# Fitting a minibinder to the RsbRD N-terminal domain

A phenylalanine set in a helix, offering a flat aromatic face to any approaching side chain, was the most distinctive residue of the site studied here. It belonged to the target, an RsbT co-antagonist protein RsbRD N-terminal domain-containing protein from Desulfovibrionaceae.

Target sequence: MRHELKAIFSEHKQQITDEWVAAIFGTYDIDTVGFLRTQDNAFLNPVGNKTKKATVALIDALLDDELDSDTVTPAVNEIIQVRAVQQFEADQAMSVLFVLKSIIRKHIVPKLSKSEEFADLLELESKIDSLALVGFRIYAECRDKIQRMRVDEFKRKHFQLLKRAERILEKPVGEPES

Starting minibinder, 63 residues: MRRRRSRRRRRLEARLFNAALARLASFDLNDEDDQRRYLAGEDQAEEVFAAFGLDFEEALRRR

All structures and outcomes were computed rather than measured, and may be mistaken. Each variant was made from the best design so far, called the incumbent, and compared with it. The starting design could not be placed reliably on the target.

## 1. L60F

Against the incumbent, L60F was predicted to bind more weakly. It replaced a leucine in the binder's third helix with a larger, aromatic residue. Neither design had a dependable binding geometry, so contacts could not explain the decline.

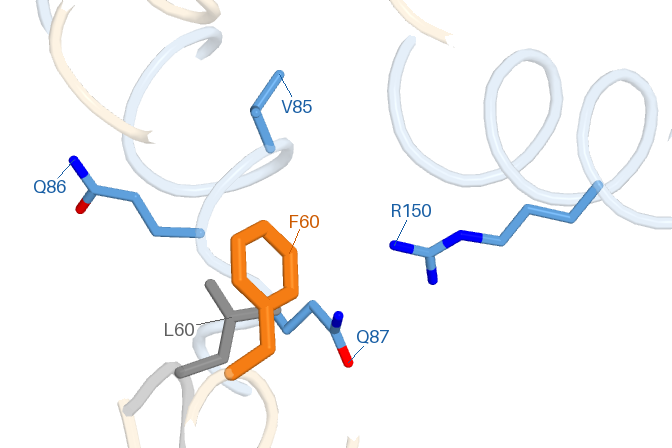
L60F near target V85, Q86, Q87 and R150, with the old side chain gray, the new one orange and target residues blue. The close-ups each come from a single predicted structure, whose polar contacts are dashed; only those that persist from model to model count as bonds in the text.

## 2. L29G

L29G lowered the binder's predicted affinity. Glycine removed a hydrophobic side chain from a binder loop and probably loosened the backbone. Either effect could have mattered, but the complex remained too uncertain to tell.

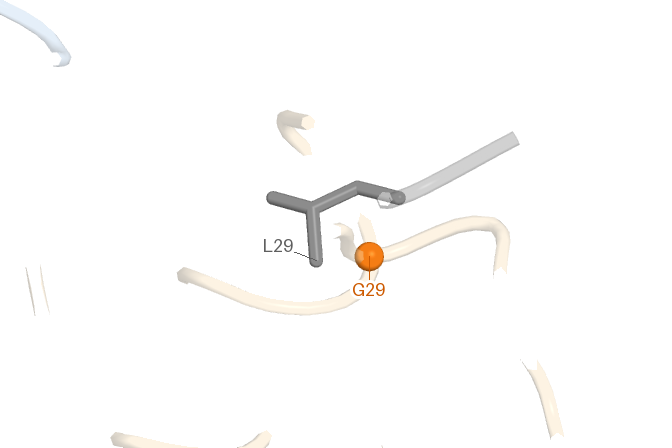
L29G, with the old binder laid onto the new pose and no target residue close enough to draw.

## 3. Y38N

Following Y38N, the modelled complex showed impaired binding. The binder's second helix lost an aromatic ring in exchange for a short polar amide. With neither design securely placed, no particular contact could be blamed.

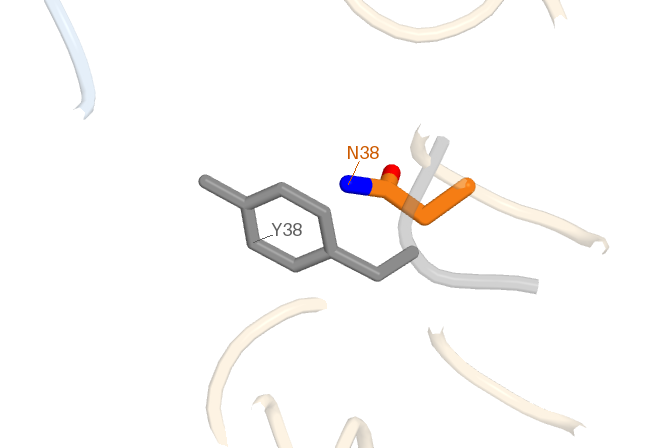
Y38N, with the old binder superimposed on the new pose and no target residue within drawing range.

## 4. L29T

L29T was computed to bind more weakly than the incumbent. Threonine, like glycine, offered less hydrophobic surface than leucine in this binder loop. The shared outcome suggested that such surface was useful, although there was still no trustworthy interface to inspect.

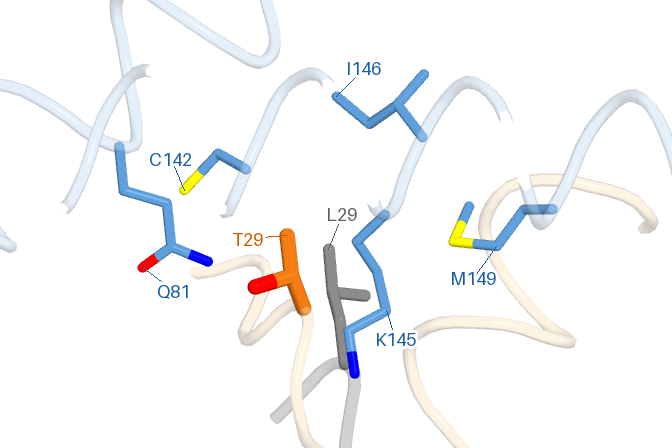
L29T near target Q81, C142, K145, I146 and M149.

## 5. L21R

The effect of L21R was to lower expected affinity. A long, positively charged side chain replaced leucine in the binder's first helix, adding to an already arginine-rich sequence. The binding mode stayed unresolved, and so did the cause.

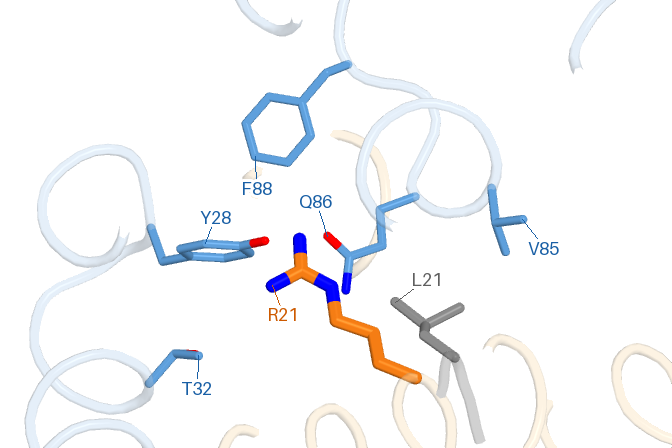
L21R near target Y28, T32, V85, Q86 and F88.

## 6. R10S/L21I/S26N

After R10S/L21I/S26N, predicted binding was impaired. All three lay in the binder's first helix, where they respectively removed a charge, moved a side-chain branch closer to the backbone and exchanged a hydroxyl for an amide. Their effects could not be separated or traced to contacts. The starting design remained the incumbent.

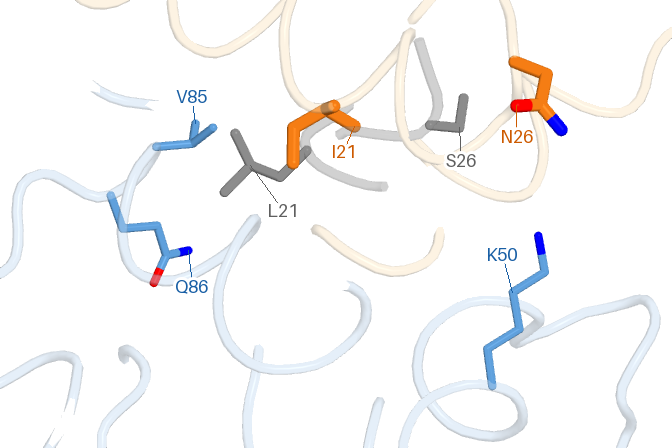
L21I and S26N near target K50, V85 and Q86.

## 7. R15M/A19R/R62N

Compared with the incumbent, R15M/A19R/R62N was predicted to bind far more strongly, and the binder now took up a well-defined position. In its first helix, M15 rested against target F35 and L44. Binder R19, a turn further along, lay against target F43 and P46 and hydrogen-bonded to the F43 backbone. In the third helix, binder N62 only grazed target D29.

Flexible, nonpolar methionine plausibly suited the hydrophobic patch better than arginine, while R19 could reach a target loop that alanine was probably too short to engage. No substitution was tested alone, however, so the credit belonged to the set. All three were carried forward.

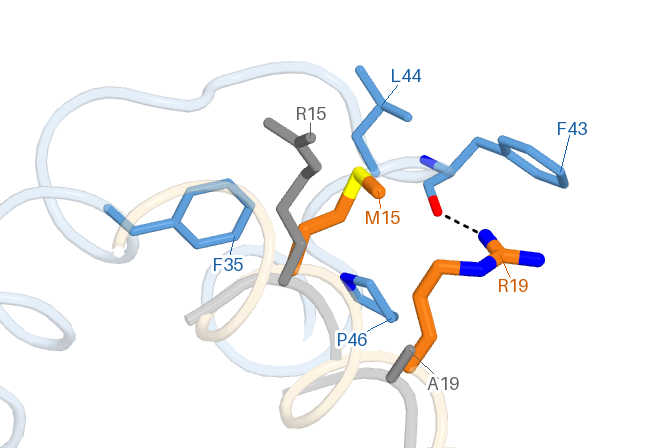
A19R and R15M with target F35, F43, L44 and P46.

## 8. Y38H

Y38H sharply lowered predicted affinity. In the incumbent, this second-helix tyrosine leaned on target I146 and M149; with histidine, the binder could no longer be placed reliably. The smaller, more polar ring may have covered those nonpolar side chains poorly, a reading consistent with the earlier loss from Y38N.

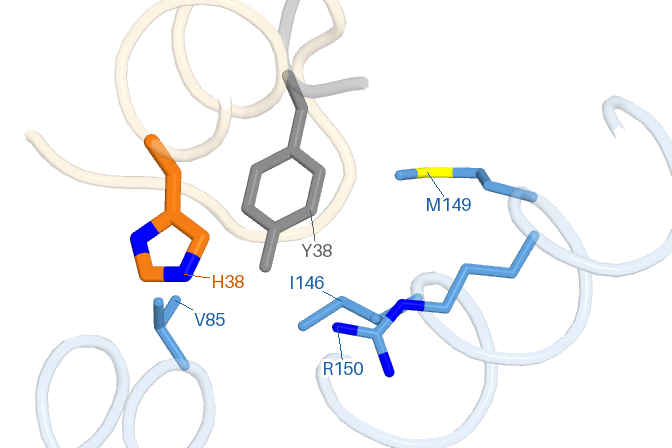
Y38H laid onto the earlier design's pose, with target V85, I146, M149 and R150.

## 9. E42D

Following E42D, the modelled complex showed severely impaired binding. E42, in the binder's second helix, had formed a salt bridge with target R150, whereas the variant had no dependable arrangement. Aspartate kept the charge but was one methylene shorter, which suggested that the pairing depended on reach.

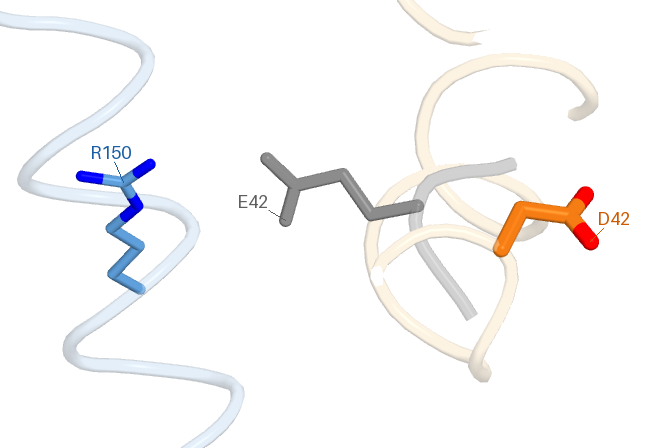
E42D with target R150.

## 10. L29Y/Y38F/L39M

Against the incumbent, L29Y/Y38F/L39M was far weaker in predicted binding. The binder's loop residue L29 had nestled against target K145, I146 and M149. In its second helix, Y38 had met target I146 and M149, and L39 had met target M149 and E153.

The variant lost its defined placement even though all three replacements kept substantial nonpolar surface. Shape may therefore have mattered as much as hydrophobicity, but the bulkier residue 29, the missing hydroxyl at 38 and the more flexible residue 39 were all possible causes.

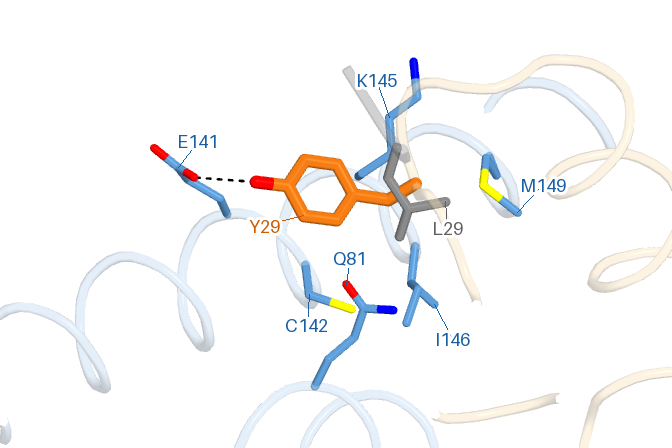
L29Y with target Q81, E141, C142, K145, I146 and M149.

## 11. N18S

N18S greatly raised the binder's predicted affinity. The first-helix asparagine had touched target F35, N45 and V47, with hydrogen bonds to N45 and the V47 backbone. Serine preserved those bonds and the packing against V47, while giving up the rest. Nearby, binder F17 gained contact with target Y28, and binder R19 with target L44.

The smaller side chain apparently satisfied the same polar partners while letting the helix settle more comfortably. This variant became the incumbent.

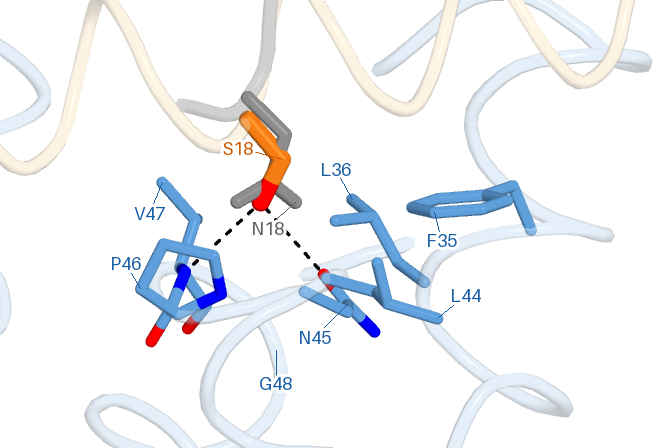
N18S with target F35, L44, N45, P46 and V47.

## 12. L60G

After L60G, computed binding was impaired. The third-helix leucine had rested on target Q86, while glycine instead made a backbone-to-backbone hydrogen bond with target D29. Binder R61 gained contact with target F88 and hydrogen bonds to the backbones of target Q86 and Q87.

In exchange, binder A25 and F27 lost interactions with target Q81, and binder R63 lost its backbone bond to target D29. The rearrangement seemed to cost more than it returned, perhaps also because glycine favors helices poorly. L60 was kept.

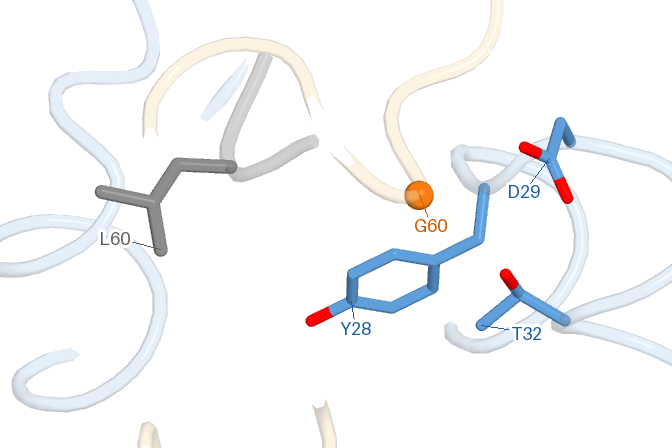
L60G, with the old binder laid onto the new pose, beside target Y28, D29 and T32.

## 13. L39Y

L39Y was predicted to bind far more weakly than the incumbent. Leucine in the binder's second helix had fitted against target M149 and E153, and with tyrosine the binding mode became uncertain. The long, rigid ring may have been too large for that space.

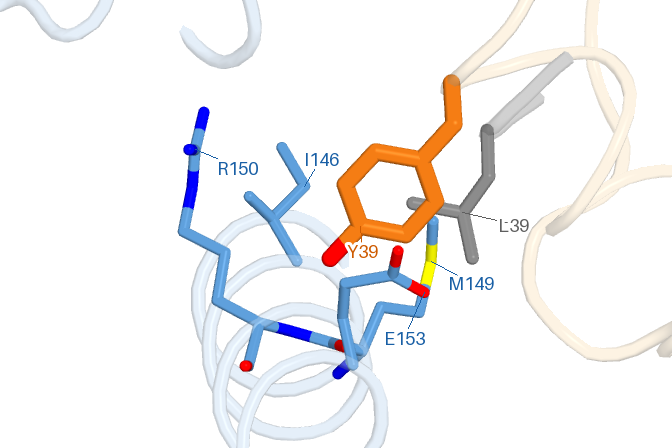
L39Y with target I146, M149, R150 and E153.

## 14. S18Y/L21I/Y38L

Together, S18Y/L21I/Y38L lowered expected affinity steeply and left no reliable placement. In the binder's first helix, S18 had hydrogen-bonded to target N45 and V47, and L21 had contacted target V47, V82, V85 and Q86. In its second, Y38 had covered target I146 and M149.

Crowding by tyrosine at 18 was a reasonable suspicion, given the benefit of serine there. The altered branching at 21 or the lost ring at 38 could also have contributed.

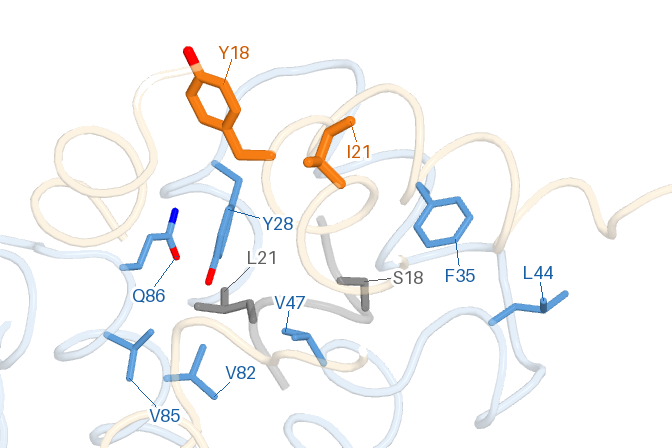
S18Y and L21I laid onto the earlier design's pose, with target F35, V47, V82, V85 and Q86.

## 15. L21T

Following L21T, the modelled complex showed improved binding. Threonine in the binder's first helix gave up leucine's contacts with target V47 and V82, stayed against V85 and Q86, and added a hydrogen bond to Q86. Elsewhere, binder L60 reached target Q87 and binder R63 bonded to the target Q86 backbone, while binder F17 parted from target Y28.

Threonine's methyl and hydroxyl plausibly suited a spot where valine adjoined glutamine. Polarity alone seemed insufficient, since the much longer arginine had fared worse than leucine, albeit in the starting design. L21T was retained.

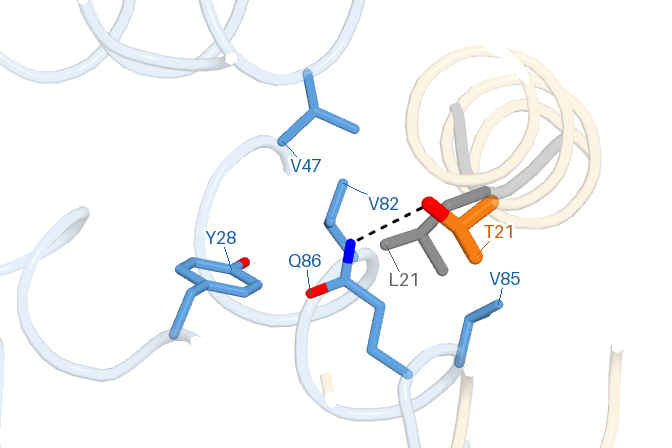
L21T with target Y28, V47, V82, V85 and Q86.

## The resulting design and the target's preferences

The best design overall carried R15M/N18S/A19R/L21T/R62N. It had a confidently modelled interface and was predicted to bind far more strongly than the start.

Final sequence: MRRRRSRRRRRLEAMLFSRATARLASFDLNDEDDQRRYLAGEDQAEEVFAAFGLDFEEALRNR

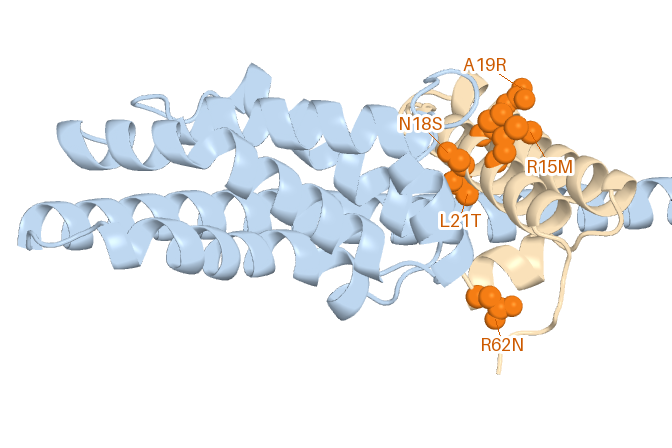
The whole final complex, with the target pale blue, the binder pale orange and side chains that differ from the start as orange spheres.

Along the binder's first helix, the predictions favored a flexible nonpolar residue at 15 against target F35 and L44, and a long side chain at 19 across target F43, L44 and P46, although these arrived together with N62. Individual substitutions supported small hydrogen-bonding residues: serine at 18 for target N45 and the V47 backbone, and threonine at 21 for target Q86.

Around target I146 and M149, they favored the binder's original L29, Y38 and L39, with a full-length glutamate at 42 to reach target R150. Near the binder's end, leucine at 60 was preferred to phenylalanine or glycine. Binder R63 also lay against target Y28 and F88, and binder R10 paired with target D31, but neither was tested alone.

The changes to avoid, by these predictions, were smaller or more polar residues at binder positions 29 and 38, a bulky ring at 39, a shortened acid at 42, and probably large side chains at 18 and 21.